Designing an antibody Fv against a Coralloluteibacterium KOW domain-containing protein

The target is a KOW domain-containing protein from Coralloluteibacterium, possibly just one domain of it. The site spans a short helix, neighbouring strands and a loop, mixing hydrophobic and acidic side chains.

Target sequence: MKPTPEQYSAYLSHQPVAGVTVAHGTQVRIAGGAHAGEVGEVSSLAELGDDPRLLVQLESGIEAVVAQSQLESAAR

Starting Fv: VH: EVQLQQSGAELVRPGASVKLSCTASGFFFLGYPLHWVKQRPEQGLEWIGRIEPHDGKTRYAPKFQDKATITADTSSNTAYLQLSSLTSEDTAVYYCTRRDVTPSSIPEYWGQGTTLTVSS VL: DIQMTQTTSSLSASLGDRVTISCRASQDVGRALNWYQQKPDGTVKLLIYYVSNLASGVPSRFSGSGSGTDYSLTISNLEQEDIATYFCQQQFRNIWTFGGGTKVEIK

Co-folded model of the target and the binder:
Amino acid sequence: MKPTPEQYSAYLSHQPVAGVTVAHGTQVRIAGGAHAGEVGEVSSLAELGDDPRLLVQLESGIEAVVAQSQLESAAR
Amino acid sequence: EVQLQQSGAELVRPGASVKLSCTASGFFFLGYPLHWVKQRPEQGLEWIGRIEPHDGKTRYAPKFQDKATITADTSSNTAYLQLSSLTSEDTAVYYCTRRDVTPSSIPEYWGQGTTLTVSS
Amino acid sequence: DIQMTQTTSSLSASLGDRVTISCRASQDVGRALNWYQQKPDGTVKLLIYYVSNLASGVPSRFSGSGSGTDYSLTISNLEQEDIATYFCQQQFRNIWTFGGGTKVEIK
């Protein structure tokens, strides 16, 4: 389900959004799919639900929408 | 409906500065970067830079680092492009553009363009 | 800064033709390569993102391919509405550059 403007604003202000556990600005590695192994920074919400989908700005410059369950922390 | 509405045509003298605007409606302004693009007929499209509206973070093409300043006013959903020390090379159409992200696509929206003429 | 080269600045083709437009990068752009269409009235739209993905609403006669430094856009069956200038654009590491454009005209 598409995030509401209020949910986007909460996320960007580091306020809780139901089901979302990875904060914007977090460095992540993608565990599976077309971008597996690539690293990037989570920047926004794309879709909410049981497994939210988040926008990741990859170091390559590609923007990818990735399920939260496919994101792993990537300490740098 | 999603729109990027740009300010009207400008006619300015060499050496002056100008500030162009781009106002967003129909989507959440803070969540995504907004880009400025220059177009001269002989050079095609040139990226100037981008801004992230929520924190004001910018990035510029090296060519425009000392020419352009991009800002945003989140209360009015408006981004600005300021150009300084104008020369005839700055005569162009200037576009603002940004993407939105959905689970299945990355739609992209462009403003109608603002014509800047630097007369000499 | 990554240079994007479209050596063909204009081409003429007949309706129904297969048209291929080439774009070369000065270095590997890591699939961060897009294609834009600009109509004669100045309207710009994204056609292809990340090499080969069609943007929303783009007809299936458009396709993109390539890797590394060499990329192409193909129109499989040229239509009147495809008269436009086509730009490649890279976004590798969050810096954009555009090719010089290729204008497509009908013979």
């Amino acid at each position: 389900m598409k995030p509401t403007p209020e949910q986007y604003s909460a996320y960007l202000s580091h306020q809780p959004v139901a089901g979302v556990t990875v904060a914007h600005g977090t460095q992540v590695r993608i565990a599976g799919g077309a971008h597996a192994g690539e690293v990037g920074e989570v920047s926004s919400l794309a879709e909410l639900g049981d497994d939210p989908r988040l926008l990741v700005q990859l170091e390559s410059g590609i923007e990818a929408v990735v399920a939260q369950s496919q994101l792993e922390s990537a300490a740098r | 409906e999603v729109q990027l509405q740009q300010s009207g045509a400008e006619l300015v003298r060499p050496g002056a500065s100008v500030k162009l605007s781009c106002t967003a409606s129909g989507f959440f302004f803070l969540g995504y970067p907004l880009h400025w693009v220059k177009q001269r007929p002989e050079q095609g499209l040139e990226w100037i830079g981008r801004i992230e509206p929520h924190d004001g973070k910018t990035r510029y093409a090296p060519k425009f680092q000392d020419k352009a300043t991009i800002t945003a006013d989140t209360s009015s959903n408006t981004a600005y492009l300021q150009l300084s020390s104008l020369t005839s090379e700055d005569t162009a159409v200037y576009y603002c553009t940004r993407r939105d992200v959905t689970p299945s696509s990355i739609p992209e929206y462009w403003g109608q363009g603002t014509t800047l003429t630097v007369s000499s | 800064d990554i240079q994007m080269t479209q050596t063909t600045s204009s081409l003429s083709a007949s309706l129904g033709d297969r048209v291929t437009i080439s774009c070369r990068a000065s270095q590997d752009v890591g699939r961060a390569l897009n294609w834009y269409q600009q109509k004669p009235d100045g309207t710009v739209k994204l056609l292809i993102y990340y090499v080969s993905n069609l943007a929303s609403g783009v007809p299936s006669r458009f396709s993109g391919s390539g890797s590394g430094t060499d990329y192409s856009l193909t129109i499989s069956n040229l239509e009147q509405e495809d008269i436009a200038t086509y730009f490649c654009q890279q976004q590798f590491r969050n810096i954009w550059t555009f090719g010089g454009g290729t204008k497509v005209e009908i013979k």

HC and LC mark the binder's heavy and light chains, each numbered sequentially; unprefixed residues are the target's. All structures and outcomes here are model predictions, untested by experiment. Each mutant is compared with the working design, the best so far, initially the starting Fv.

Q: What do HC Gly31→Ala and HC Pro33→Ala, both in CDR-H1, do?

A: Predicted binding is stronger, and this becomes the working design. HC Gly31 only grazes Leu12 and Ser44, whereas alanine packs against Tyr8, plausibly through its added methyl. HC Ala33 gives up proline's faint touch on Gln57, and HC Tyr32 leaves Leu55. Neither mutation can be credited alone.

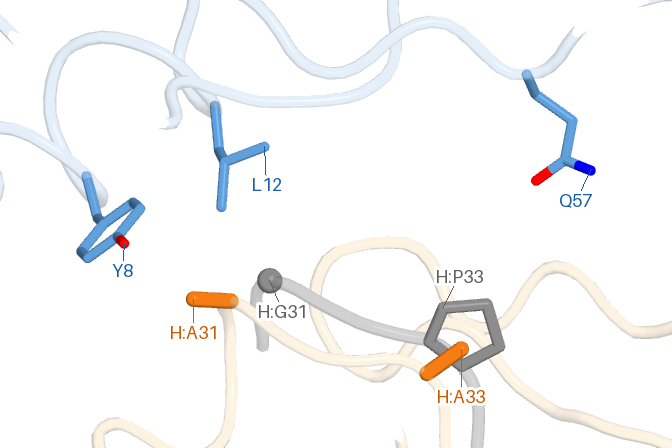
HC Gly31→Ala and HC Pro33→Ala with Tyr8, Leu12 and Gln57 (old side chains gray, new orange, target residues blue). The close-ups each come from a single predicted structure, whose polar contacts are dashed; the text follows the consensus of the predictions, so the two can differ.

Q: How do HC Arg50→Pro (CDR-H2) and LC Arg93→Tyr (CDR-L3) fare?

A: They are expected to hurt greatly, and the complex cannot be modelled reliably. Beforehand, HC Arg50 brushes Gln57 and Glu63, and LC Arg93 hydrogen-bonds to Ser60, backbone to backbone. Losing positive charge beside an acidic surface, or a proline-distorted backbone, could be responsible.

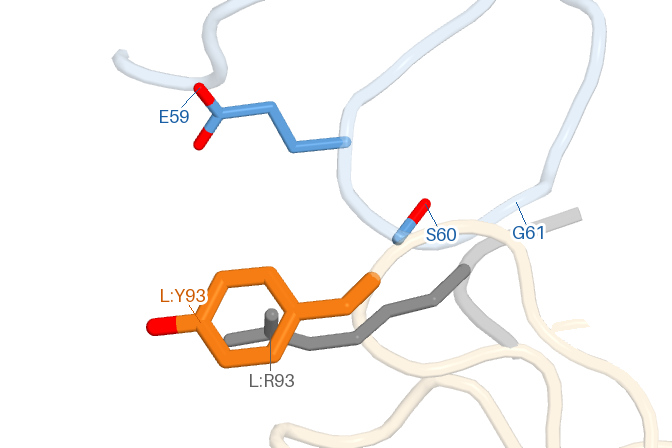
LC Arg93→Tyr with Glu59, Ser60 and Gly61.

Q: What about HC Glu52→Asp (CDR-H2) with LC Asn94→Gly (CDR-L3)?

A: Predicted binding is essentially unchanged, so the working design stays. Neither acid at HC 52 holds a steady contact, and glycine merely reduces LC Asn94's light contacts with Gln57, Leu58 and Gly61 to Gly61 alone.

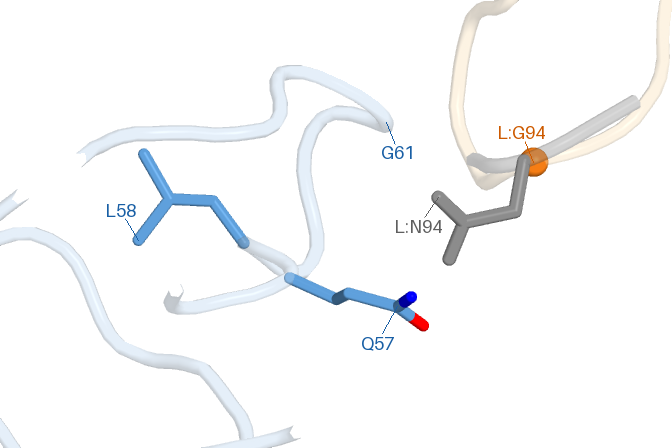
LC Asn94→Gly with Gln57, Leu58 and Gly61.

Q: What follows from HC His54→Phe (CDR-H2) and LC Phe92→His (CDR-L3)?

A: The mutant is inferior by the score. HC Phe54 keeps histidine's packing on Leu12 and adds Ser13, while HC Tyr32 regains Leu55. LC His92 trades packing on Ser60 for a hydrogen bond to its backbone. These contacts do not explain the decline.

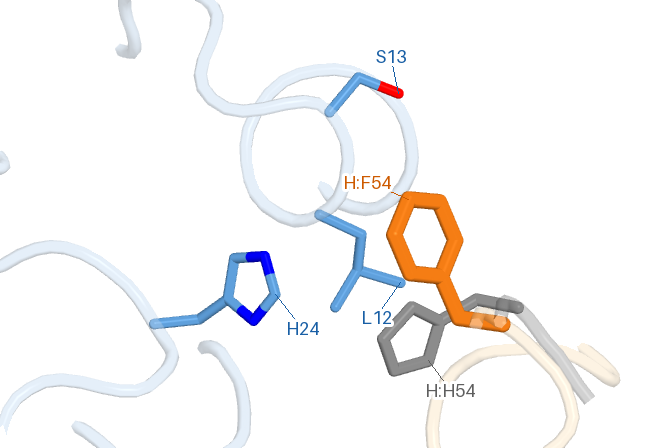
HC His54→Phe with Leu12, Ser13 and His24.

Q: How does HC Thr102→Phe (CDR-H3) perform with LC Phe92→Leu?

A: Predicted binding is far weaker. HC Thr102 skims Val65; phenylalanine instead lies against Ala46, and neighbouring HC Pro103 loses its packing on Val65, suggesting a shifted loop. LC Leu92 still rests on Ser60.

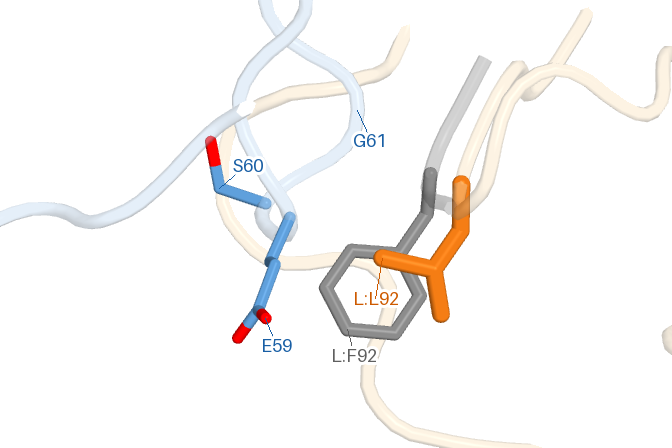
LC Phe92→Leu with Glu59, Ser60 and Gly61.

Q: And HC Arg50→Thr with LC Ala32→Phe (CDR-L1)?

A: The pair is far inferior by the score, with no trustworthy binding geometry. LC Ala32 lightly touches Ser60 and Ile62, where a ring may not fit. HC Arg50's charge near Glu63 is also gone again, so either mutation could be responsible.

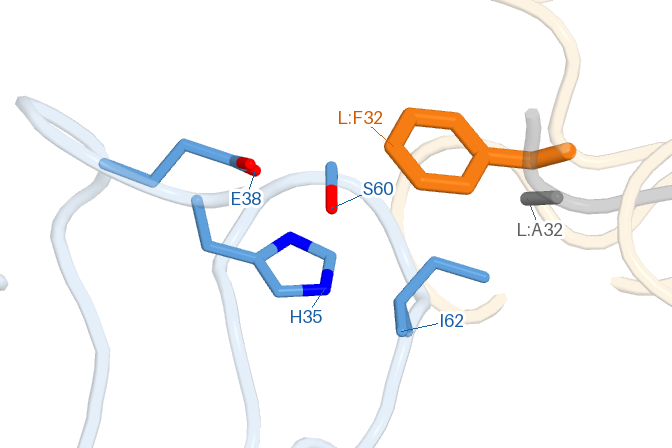
LC Ala32→Phe with His35, Glu38, Ser60 and Ile62.

Q: What happens with LC Ala32→Thr and LC Gln91→Arg (CDR-L3)?

A: They are expected to hurt. LC Thr32 packs against Gly61 and Ile62, but arginine forfeits LC Gln91's hydrogen bond to the Gly61 backbone, only grazing that region. HC Arg99 gains packing on Glu63, while HC Val101 leaves Glu63, HC Pro103 leaves Val65 and LC Phe92 leaves Ser60. The losses probably outweigh the gains.

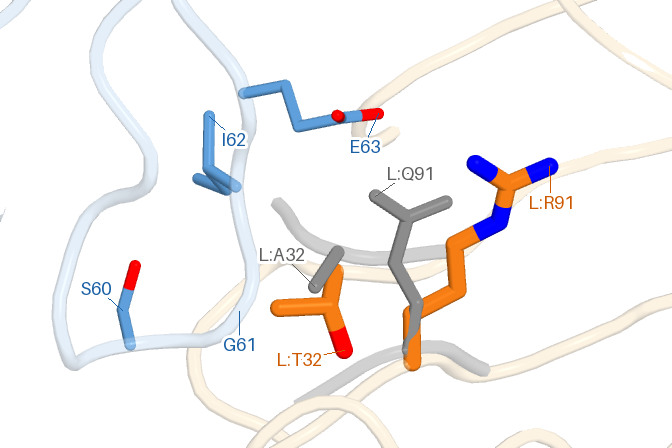
LC Gln91→Arg and LC Ala32→Thr with Ser60, Gly61, Ile62 and Glu63.

Q: How does CDR-H1 take HC Phe28→Tyr and HC Tyr32→Ser?

A: Predicted binding is weaker. HC Tyr28 keeps phenylalanine's packing on Pro5 and Tyr8 and adds Ser9, but HC Ser32 loses tyrosine's slight contacts with Lys2 and Tyr8. Burying a new hydroxyl or removing a supporting ring might be the cost.

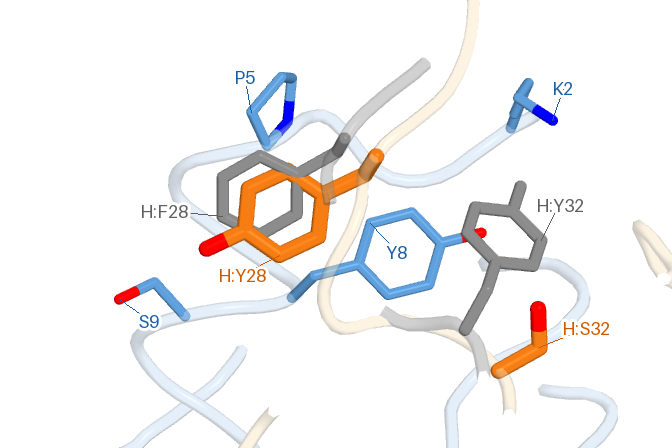
HC Phe28→Tyr and HC Tyr32→Ser with Lys2, Pro5, Tyr8 and Ser9.

Q: What comes of HC Ser105→Gly (CDR-H3) with LC Asn94→Gly?

A: This mutant is superior by the score and becomes the working design. Neither residue at HC 105 steadily contacts the target, and LC Gly94 again only brushes Gly61, so contacts offer no explanation. LC Asn94→Gly made no difference in its earlier pairing, hinting that HC Gly105 matters, perhaps by easing the loop's turn, but it is never tested alone.

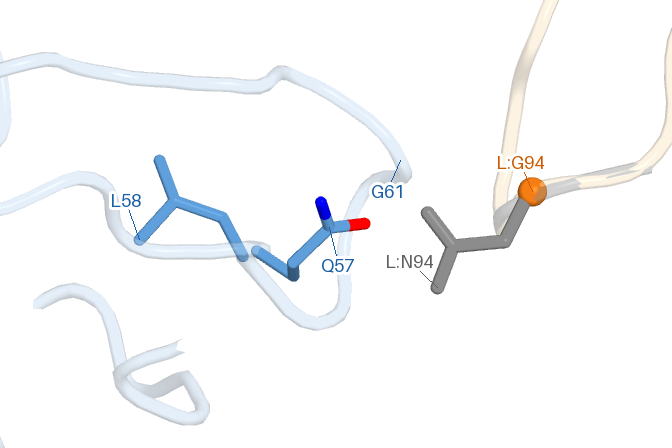
LC Asn94→Gly with Gln57, Leu58 and Gly61.

Q: What is the effect of HC Ala31→Trp and HC Arg99→Tyr (CDR-H3)?

A: They are expected to hurt severely, leaving no dependable model of the complex. Tyrosine cannot replace HC Arg99's salt bridge to Glu63, and tryptophan may be too bulky where alanine meets Tyr8.

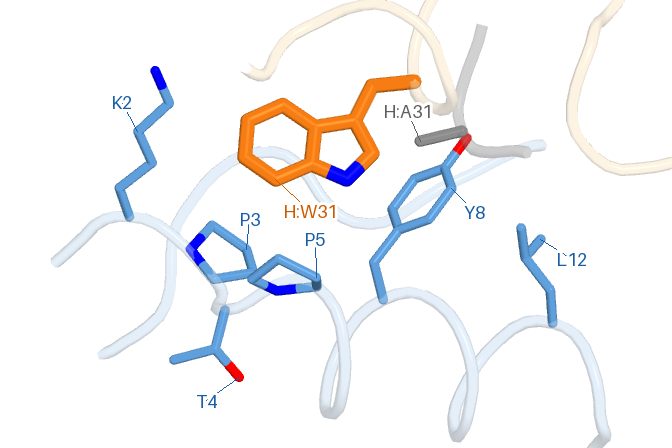
HC Ala31→Trp with Pro5, Tyr8, Leu12 and nearby residues.

Q: How about HC Leu30→Phe (CDR-H1) and LC Tyr50→Phe (CDR-L2)?

A: The score is about level, and neither is kept. HC Phe30 packs on Ser9 and Leu12, where leucine just grazed Leu12. LC Phe50 keeps Ile62 but, lacking a hydroxyl, swaps the hydrogen bond to Glu63's backbone for packing. HC Tyr32 gains hydrogen bonds to Lys2 and Tyr8, and HC Asp100 a salt bridge to Lys2. Gains and losses may cancel.

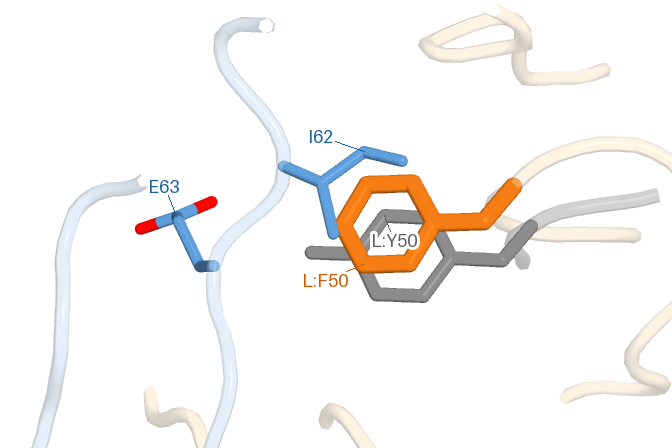
LC Tyr50→Phe with Ile62 and Glu63.

Q: What do LC Ala32→Val and LC Phe92→Trp bring?

A: Predicted binding hardly moves, so the working design stands. Valine firms up alanine's contacts with Ser60 and Ile62, tryptophan covers Ser60 as phenylalanine does, and HC Tyr32 hydrogen-bonds to Lys2. The added bulk seems tolerated without benefit.

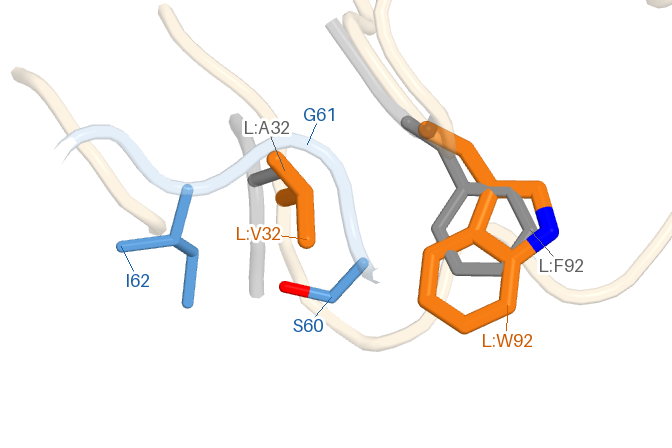
LC Ala32→Val and LC Phe92→Trp with Ser60, Gly61 and Ile62.

Q: Where do HC Val101→Ile (CDR-H3) and LC Phe92→Ile lead?

A: They are expected to make little difference and are not adopted. HC Ile101, similarly branched, preserves valine's packing on Leu55 and Glu63. LC Ile92 only skims Ser60 and Gly61, and LC Arg93 loses its backbone hydrogen bond, perhaps offset by LC Ala32 settling against Gly61.

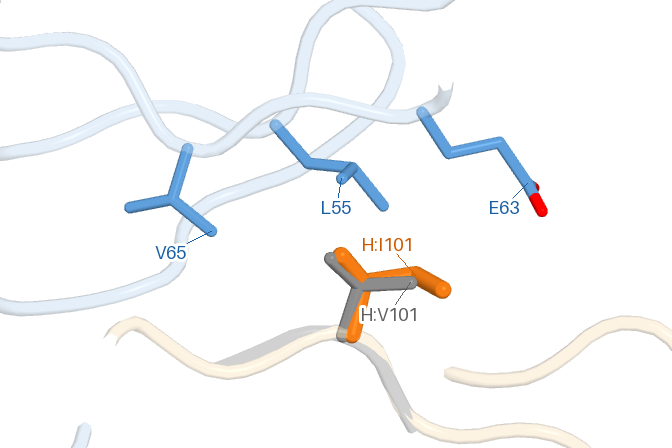
HC Val101→Ile with Leu55, Glu63 and Val65.

Q: How do HC Tyr32→Phe and LC Phe92→Leu compare with the working design?

A: They are inferior by the score. HC Phe32 exchanges faint contacts with Lys2 and Tyr8 for packing on Leu55, and LC Leu92 retains Ser60. No clear cause emerges, although both mutants containing LC Leu92 decline.

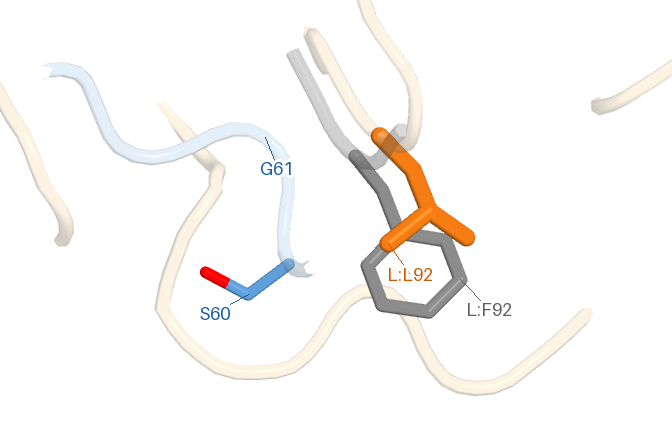
LC Phe92→Leu with Ser60 and Gly61.

Q: What results from HC His54→Phe with HC Thr102→Asp?

A: Predicted binding weakens. HC Phe54 packs on Leu12 as histidine does. HC Asp102 loses threonine's touch on Val65, and HC Pro103 leaves Val65 too; a negative charge may suit this acidic face poorly.

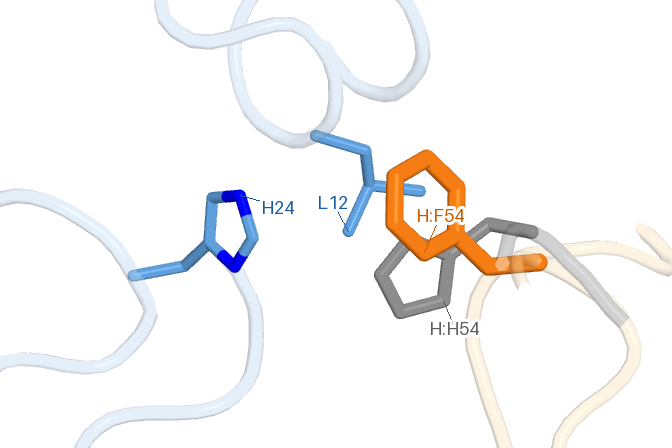
HC His54→Phe with Leu12 and His24.

Q: And HC Ala31→Gly with HC Thr102→Asp?

A: The combination is expected to hurt. HC Gly31 trades packing on Tyr8 for a backbone hydrogen bond to Ser44. HC Asp102 again makes no steady contact, and HC Pro103 loses Val65, as with every replacement of HC Thr102, suggesting that threonine helps position the loop.

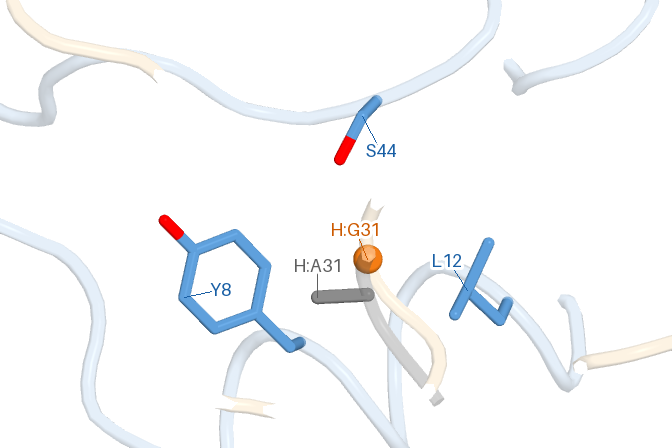
HC Ala31→Gly with Tyr8, Leu12 and Ser44.

The best design overall carries HC Gly31→Ala, HC Pro33→Ala, HC Ser105→Gly and LC Asn94→Gly. Its interface is confidently modelled, and predicted binding is far stronger than at the start.

Final Fv: VH: EVQLQQSGAELVRPGASVKLSCTASGFFFLAYALHWVKQRPEQGLEWIGRIEPHDGKTRYAPKFQDKATITADTSSNTAYLQLSSLTSEDTAVYYCTRRDVTPSGIPEYWGQGTTLTVSS VL: DIQMTQTTSSLSASLGDRVTISCRASQDVGRALNWYQQKPDGTVKLLIYYVSNLASGVPSRFSGSGSGTDYSLTISNLEQEDIATYFCQQQFRGIWTFGGGTKVEIK

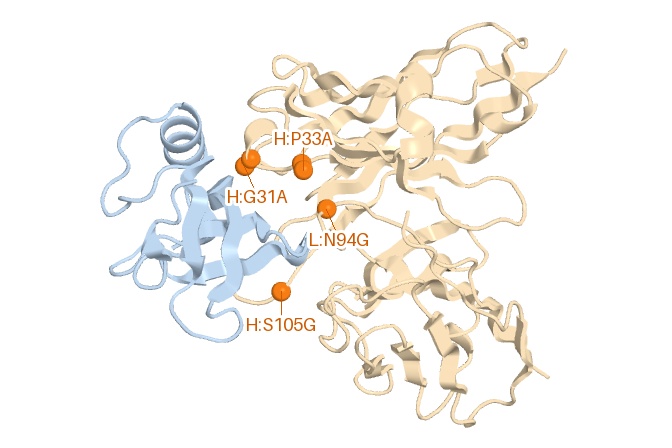
The final complex, with the target pale blue, the binder pale orange and changed side chains as orange spheres.

Along the target's helix, the predictions favor aromatic HC Phe28 on Pro5 and Tyr8, small HC Ala31 on Tyr8, and HC His54 on Leu12. Across the strands, they favor positive HC Arg99 against Glu63, a branched hydrophobic residue at HC 101 on Leu55 and Glu63, and HC Pro103 on Glu47, Arg53 and Val65. From Ser60 to Glu63, the target offers backbone hydrogen bonds to LC Arg93, LC Gln91 and LC Tyr50, with packing from that tyrosine and a large hydrophobic residue, phenylalanine or tryptophan, at LC 92.

Because mutations come in pairs, individual blame is uncertain. Still, the predictions argue against replacing HC Arg50, HC Arg99, HC Tyr32 or HC Thr102, against large rings at HC 31 or LC 32, and against HC Phe54, LC Arg91 or LC Leu92. Extra contacts alone do not reliably strengthen predicted binding.